How can one small protein satisfy exposed aromatic rings, bare loop backbone and a patch where acidic side chains sit among arginines? Each calls for a different chemical partner, and this site on 2-amino-4-hydroxy-6-hydroxymethyldihydropteridine pyrophosphokinase presents all three.

The target: MTEVVIGMGSNIDPERNVRAALDRLAQRFGTLDVSPIYTCPAVGFSGADFVNLVVAFNSDEPIESVQNGLREIEAAGGRNRAARDGSRTLDLDMLLFGDAVFDNGDIRVPRADILDYAFVLRPLADMWPDARHPTDGRTYRELWHAFDRPGQPLTEISLDY

The starting minibinder, 63 residues long: RKIIEDTEEFFDWIEEAAKEKNPDEAVKKFAEKIKENGIFDEEDEDYPYLIQNFLYVYKYLNR

Folding the sequences together gives this model.
Amino acid sequence: MTEVVIGMGSNIDPERNVRAALDRLAQRFGTLDVSPIYTCPAVGFSGADFVNLVVAFNSDEPIESVQNGLREIEAAGGRNRAARDGSRTLDLDMLLFGDAVFDNGDIRVPRADILDYAFVLRPLADMWPDARHPTDGRTYRELWHAFDRPGQPLTEISLDY
Amino acid sequence: RKIIEDTEEFFDWIEEAAKEKNPDEAVKKFAEKIKENGIFDEEDEDYPYLIQNFLYVYKYLNR
Repeated sequence: MTEVVIGMGSNIDPERNVRAALDRLAQRFGTLDVSPIYTCPAVGFSGADFVNLVVAFNSDEPIESVQNGLREIEAAGGRNRAARDGSRTLDLDMLLFGDAVFDNGDIRVPRADILDYAFVLRPLADMWPDARHPTDGRTYRELWHAFDRPGQPLTEISLDY
Repeated sequence: RKIIEDTEEFFDWIEEAAKEKNPDEAVKKFAEKIKENGIFDEEDEDYPYLIQNFLYVYKYLNR
């Protein structure tokens, strides 16, 4: 039984697409732990505000099987309208697979996003402030307190799900 | 809110900056283009949101 942690993002009808994704994840993988949900206003770009969260579940499946399941759930959300503007119905990125360190290009855990983006780190630190990053060794609370990149403001929101 | 409008030029800036493998360097390159073109300055209250939106697109393009 491995704890799997994924990042979820959407800026095309995000309330609907996040809810649908959570339902599909629960149907596929069982009980979910869901982080606080964050938004960032769409400034400079047309489209809906971005929504980001982190989701965790336990699985006995191999890492590749979990990744394939995530890809299927992304596909069920439909295709983005335009690739240039980064608009997307749903992104699901595997952030962690237990303490595994693994990189085959498609699957990269621990995913660099954890250290690079407030919209990934903030919700992760909310859920597991005392857990340690597998290669960095700091807790997610420590990583969040040290996070010093400008221009990454977030607002917590609530969605009914 | 300020919109640069959905122009080929704006997306060209984004895609060029996104060639940087390091997201910190990509932000610097994008910010230089924004400054050169007089669209936003760092003291604009919406500037941090512009950078965050760039990072969201950067992540998608380098996913």

Every structure and binding effect here is computed rather than measured. Each candidate mutates the running best binder, initially the starting design, and only improvements carry forward.

## Candidate 1

Is Y49W with L50F and V57I beneficial, detrimental or neutral?

Result: Neutral, as predicted. On the binder's third helix, Trp49 adds contacts with target Cys40 and Leu154, Phe50 reaches target Gly44 and Phe45, and Ile57 keeps valine's partners. Touching more surface brings no evident advantage.

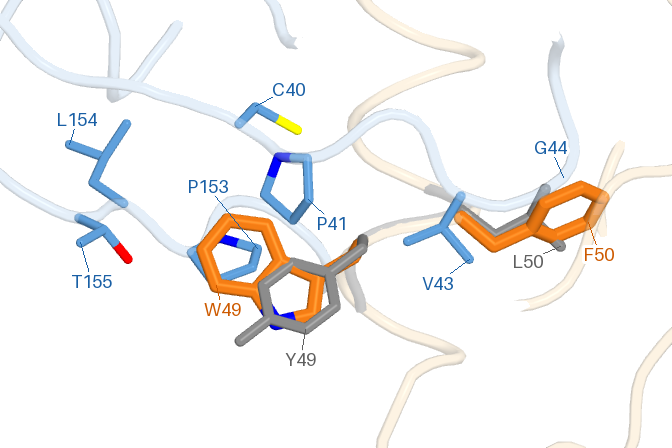
Y49W and L50F near target Cys40, Val43 and Leu154, with old side chains gray, new ones orange and target residues blue. Dashes in these pictures mark polar contacts in a single prediction; some don't hold up in repeat predictions, and the text doesn't count them.

## Candidate 2

Would L50W with Y56N be a gain or a loss for binding?

Result: A predicted loss. Binder Trp50 adds target Gly44, but the shorter Asn56 no longer reaches target Asn52, and binder Ile4, Phe11 and Phe40 lose packing. Either mutation could be responsible.

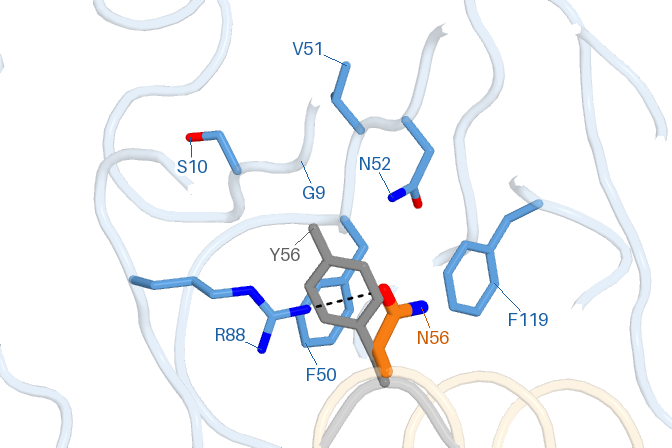
Y56N beside target Phe50, Asn52 and Phe119.

## Candidate 3

What is your best estimate: do F11D, V57N and Y60D strengthen, weaken or preserve binding?

Result: They preserve it, by this prediction. Binder position 11 loses its packing, while Asn57 hydrogen-bonds to target Gly86's backbone. Binder Asp60 pairs with target Arg79 but sits near the like-charged Asp91. Gains and losses may cancel.

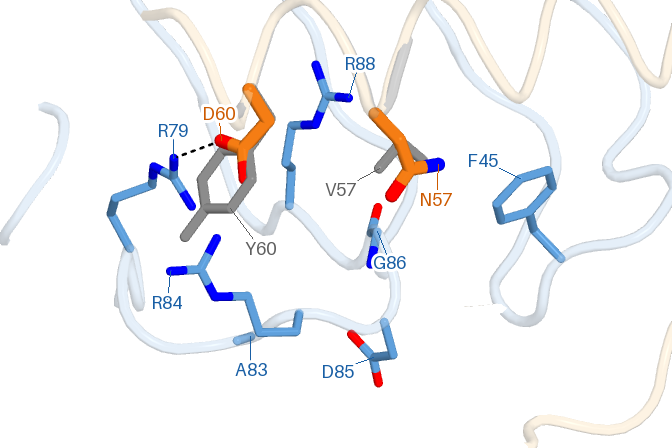
Y60D and V57N near target Arg79, Gly86 and Arg88.

## Candidate 4

Do R1V, L50F and Y56H weaken the interaction?

Result: No, the modelled interaction is essentially unaffected. Binder Val1 loses arginine's contacts, including a salt bridge to target Asp49, and binder Phe50 shifts onto target Gly44 and Phe45. Binder His56 hydrogen-bonds to target Asn52, possibly compensating.

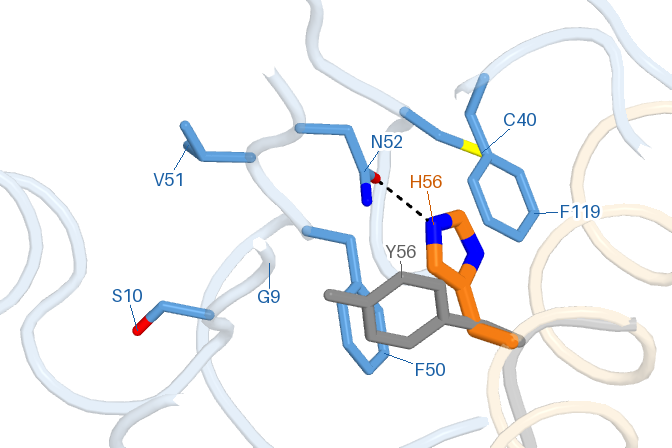
Y56H among target Phe50, Asn52 and Phe119.

## Candidate 5

Does the Y56Q, V57A variant outperform the running best?

Result: Yes, it is predicted to, and it becomes the running best. Binder Gln56 keeps tyrosine's packing against target Phe50 and Phe119 while adding hydrogen bonds to target Asn52 and Arg88. Binder Ala57 only grazes the surface valine rested on. An amide plausibly suits this partly polar spot, though neither mutation is tested alone.

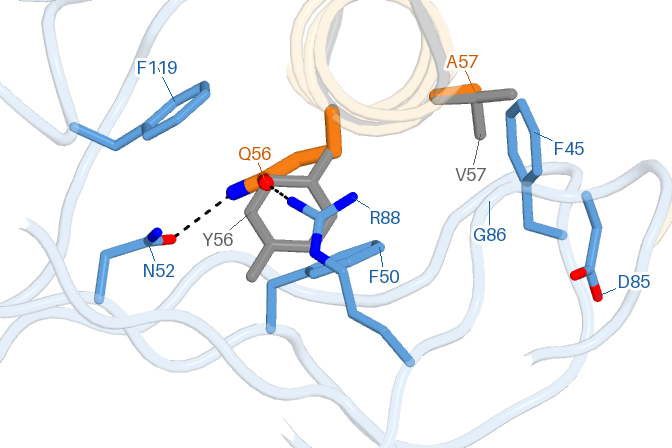
Y56Q and V57A near target Phe45, Asn52 and Arg88.

## Candidate 6

Do F11L, N53Y and Q56R make the binder stickier?

Result: No, much less sticky in the prediction. Binder Leu11 keeps its partners, but Tyr53 forfeits asparagine's hydrogen bond to target Pro41's backbone, and Arg56 loses the bonds to target Arg88. The bulkier replacements may fit poorly where the amides sat.

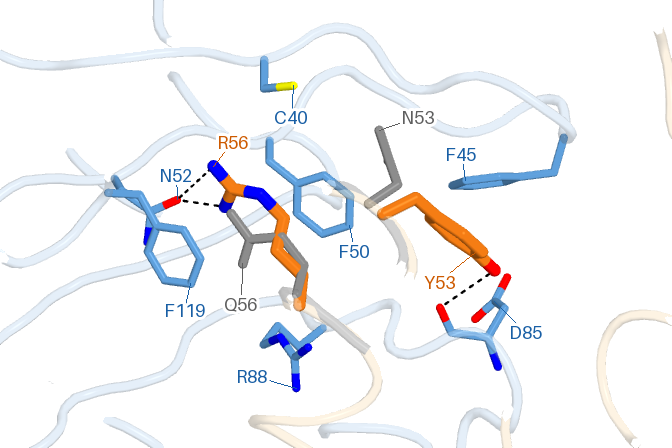
Q56R and N53Y near target Phe45, Phe50 and Arg88.

## Candidate 7

Which label fits P48N with Y49L: beneficial, detrimental or neutral?

Result: Detrimental, as computed. Binder Asn48 keeps proline's partners, while Leu49 loses target Cys40 and the binder's N-terminus sheds contacts. Either the missing ring or the loss of proline's rigidity could matter.

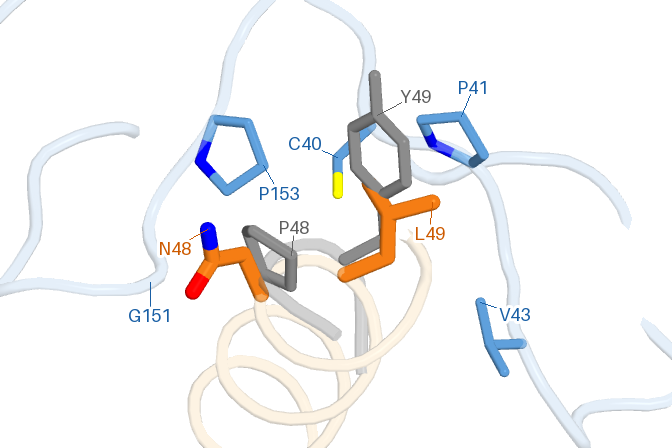
Y49L and P48N beside target Cys40, Pro41 and Pro153.

## Candidate 8

Would Q56I be a gain or a loss?

Result: A loss in predicted binding. Binder Ile56 still lies against target Phe50 and Phe119, but the hydrogen bonds to target Asn52 and Arg88 disappear. This single mutation suggests that glutamine offers something hydrophobic packing cannot replace.

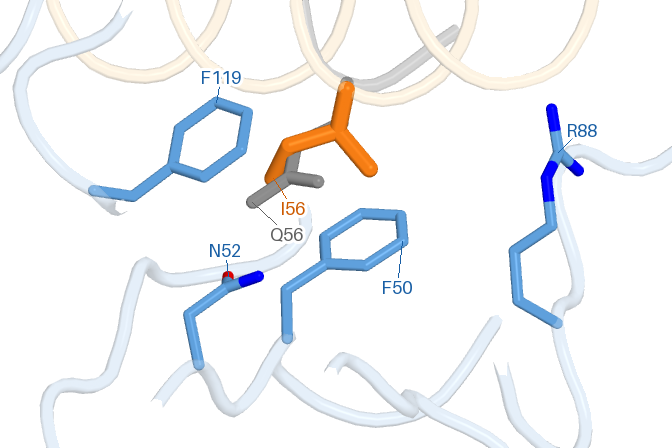
Q56I among target Phe50, Asn52, Arg88 and Phe119.

## Candidate 9

Would you expect Y49V with I51A to strengthen, weaken or preserve binding?

Result: It weakens binding, by this computed estimate. Binder Val49 loses target Cys40 and Pro41, and Ala51 lets go of target Gly151. The smaller side chains seem too short to reach these surfaces.

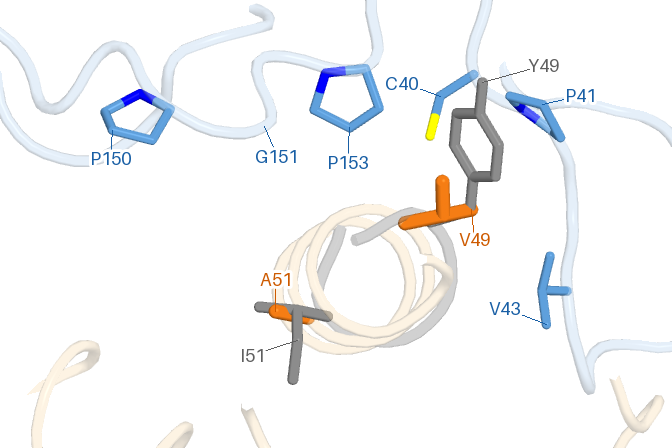
Y49V and I51A near target Cys40, Pro41 and Gly151.

## Candidate 10

Does Y60H with R63F weaken the interaction?

Result: Yes, the predicted interaction weakens greatly. Binder Phe63 gives up arginine's salt bridges to target Glu74, Asp91 and Asp93, while His60 keeps target Arg88 but loses Gly86. Removing a positive charge from that acidic cluster is the likelier cause.

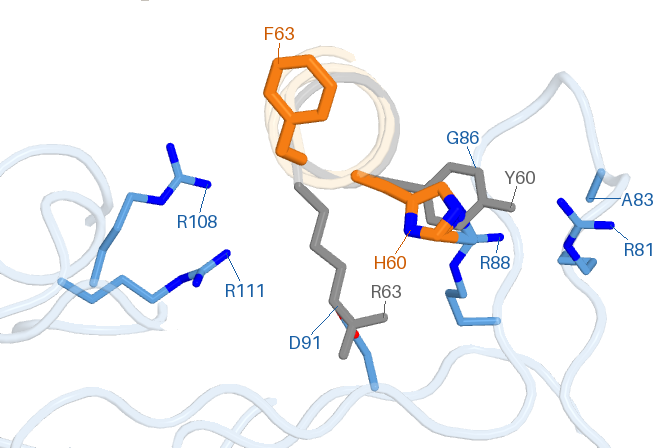
R63F and Y60H near target Arg88, Asp91 and Arg108.

## Candidate 11

Does the K59L variant outperform the running best?

Result: No, it is predicted to underperform. Like lysine, binder Leu59 rests against target Tyr117 and Phe119, but it cannot form salt bridges with target Asp93 and Asp113. Lysine's charged tip apparently matters.

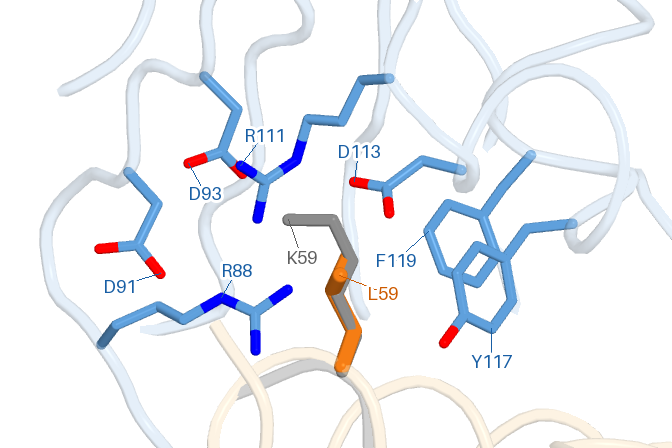
K59L beside target Asp93, Asp113, Tyr117 and Phe119.

## Candidate 12

Does N53G with Q56R make the binder stickier?

Result: No, less sticky as modelled. Binder Gly53 loses the hydrogen bond to target Pro41 and nearly all its packing, and glycine may also destabilize the helix. Binder Arg56 keeps its bond to target Asn52 but loses Arg88, so both mutations remain suspects.

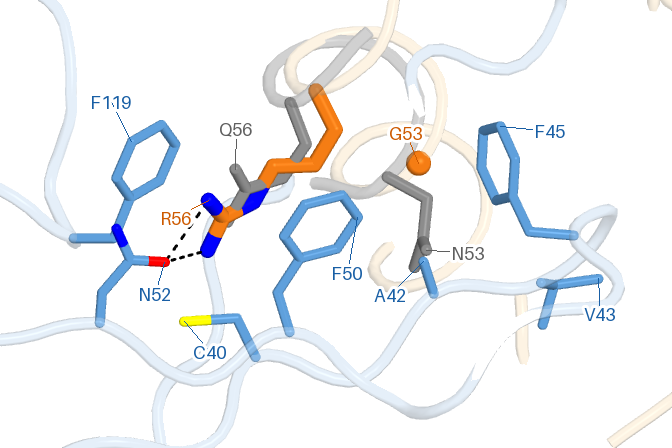
Q56R and N53G near target Phe45, Phe50 and Asn52.

## Candidate 13

Are F10T, L55W and K59Y together beneficial, detrimental or neutral?

Result: Detrimental, in the prediction. Binder Thr10 loses target Gly44 and Phe45, and Trp55 trades target Gln152 for Arg149 and Pro150. Binder Tyr59 packs widely and hydrogen-bonds to target Asp93, which may not repay its lost salt bridges.

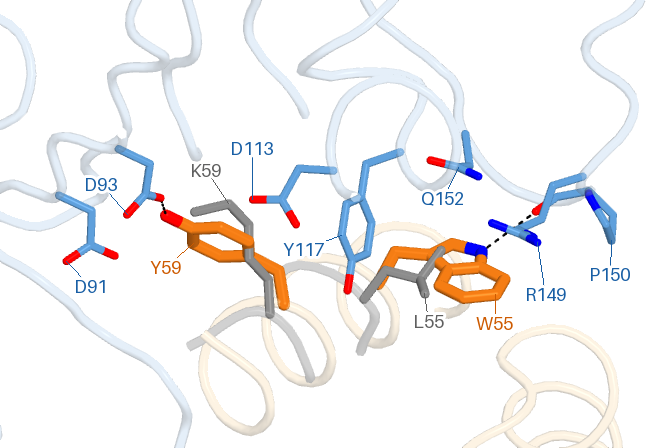
K59Y and L55W near target Asp93, Tyr117 and Arg149.

## Candidate 14

Would R1H, N53L and K59D be a gain or a loss?

Result: A large predicted loss. The binder cannot be placed reliably, so contacts offer no explanation. Chemically, binder Asp59 could repel target Asp93 and Asp113, and Leu53 lacks asparagine's hydrogen-bonding amide.

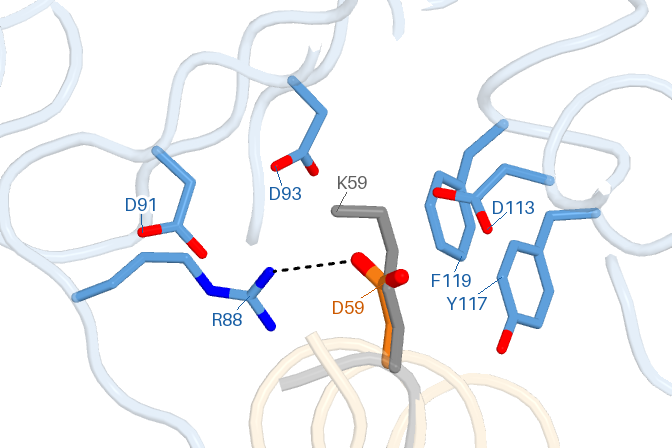
K59D with target Asp91, Asp93 and Asp113.

## Candidate 15

By your estimate, does Y58H strengthen, weaken or preserve binding?

Result: It strengthens predicted binding and joins the running best. Where tyrosine only leaned against target Tyr117, binder His58 hydrogen-bonds to it, as does the backbone of binder Lys59. The smaller polar ring may allow a better fit, although binder Gln56 loses its side-chain bond to target Arg88.

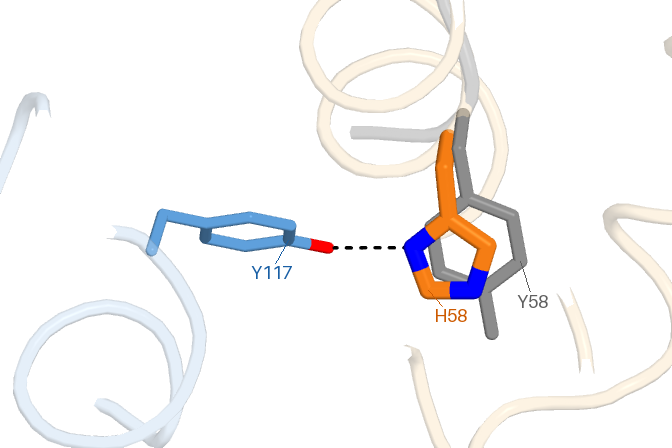
Y58H beside target Tyr117.

## Candidate 16

Does N53S with Y60R weaken the interaction?

Result: No, the computed interaction is about the same. Binder Ser53 loses packing against target Ala42 but bonds to the backbones of target Pro41 and Val43. Binder Arg60 gains a salt bridge to target Asp91 and a hydrogen bond to target Asn11. Contacts lost elsewhere may offset these.

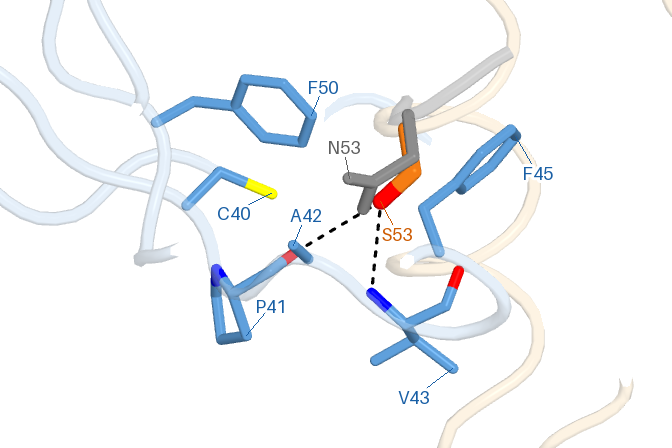
N53S near target Pro41, Ala42 and Val43.

## Candidate 17

Does the E15D, F54M, K59R variant outperform the running best?

Result: No, it is predicted to underperform by a wide margin. Binder positions 15 and 59 keep their salt bridges, and position 54 has no steady target contact either way, so contacts explain little. Binder Arg59's approach to target Arg111, or altered packing within the binder, might contribute.

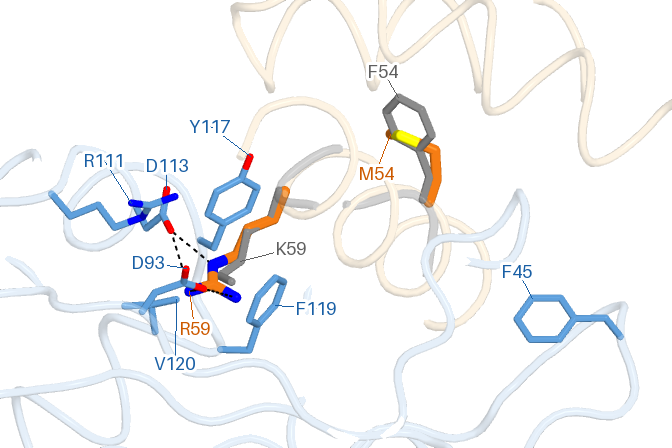
K59R and F54M with target Asp93, Arg111 and Asp113.

## Candidate 18

Do I4T, F40I and Y60R make the binder stickier?

Result: Yes, stickier by prediction, and all three carry forward. Binder Arg60 keeps tyrosine's contact with target Arg88 despite their like charges, and adds a salt bridge to target Asp91 and a hydrogen bond to target Gly86's backbone. Binder positions 4 and 40 leave the interface, while binder Arg1 pairs backbone to backbone with target Ala42 and Gly44. Y60R also appears in a neutral candidate, so it cannot take sole credit.

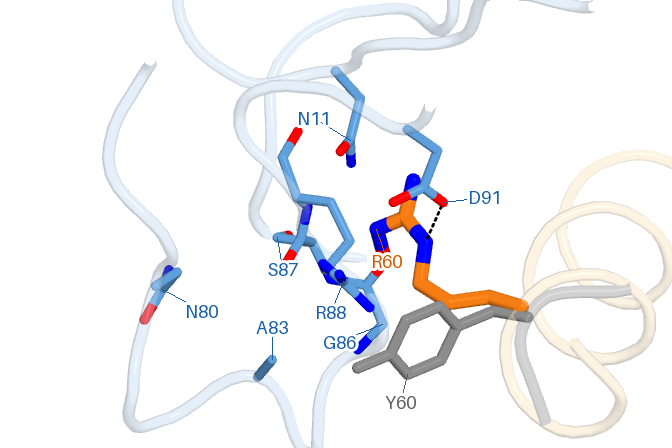
Y60R near target Gly86, Arg88 and Asp91.

## Candidate 19

Is E15Y with R63Y beneficial, detrimental or neutral?

Result: Strongly detrimental, as modelled. Binder Tyr15 loses the salt bridge to target Arg84. Binder Tyr63 leaves target Glu74, Asp91 and Asp93 for contacts around target Asp116 and Tyr117, which seem a poor substitute for paired charges.

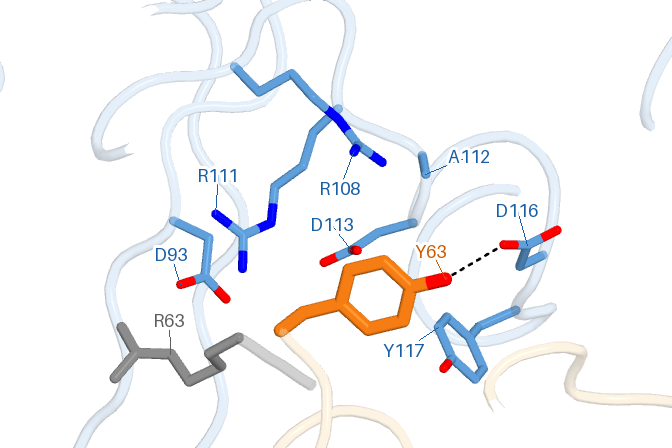
R63Y near target Asp93, Arg111, Asp116 and Tyr117.

## What the target wants

The best design is candidate 18, which carries I4T, F40I, Y56Q, V57A, Y58H and Y60R. It is predicted to bind far better than the start, with a confidently modelled interface.

Its sequence: RKITEDTEEFFDWIEEAAKEKNPDEAVKKFAEKIKENGIIDEEDEDYPYLIQNFLQAHKRLNR

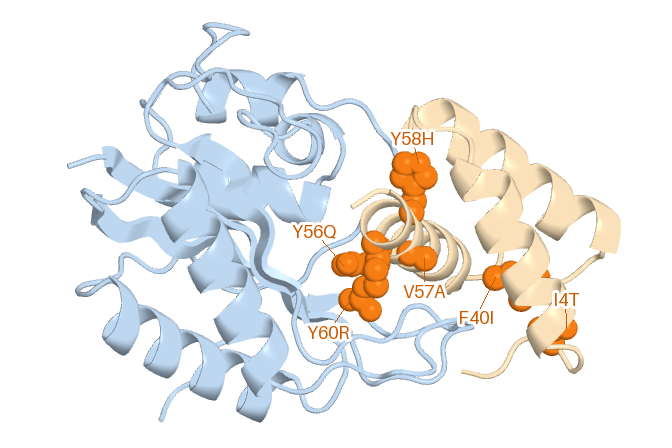
The final complex, with the target pale blue, the binder pale orange and side chains that differ from the start as orange spheres.

The predictions favor an interface carried by the binder's third helix and tail, where Lys59, Arg60 and Arg63 meet the target's Glu74, Asp91, Asp93 and Asp113. Of those three, only Lys59 is tested alone. Single mutations also favor hydrogen-bonding side chains at binder Gln56 and His58, facing target Asn52 and Tyr117 respectively.

Combined mutations suggest keeping an aromatic ring at binder position 49, against target Cys40 and Pro41, and a small hydrogen-bonding residue, asparagine or serine, at position 53. The binder's first helix adds hydrophobic cover for target Phe45 and acidic partners for target Arg84.

The predictions argue against removing positive charge at binder positions 59 or 63, shrinking position 49, or placing isoleucine or arginine at 56. Extra bulk is no dependable gain, and even a set of mutations that preserves every charge can fare poorly.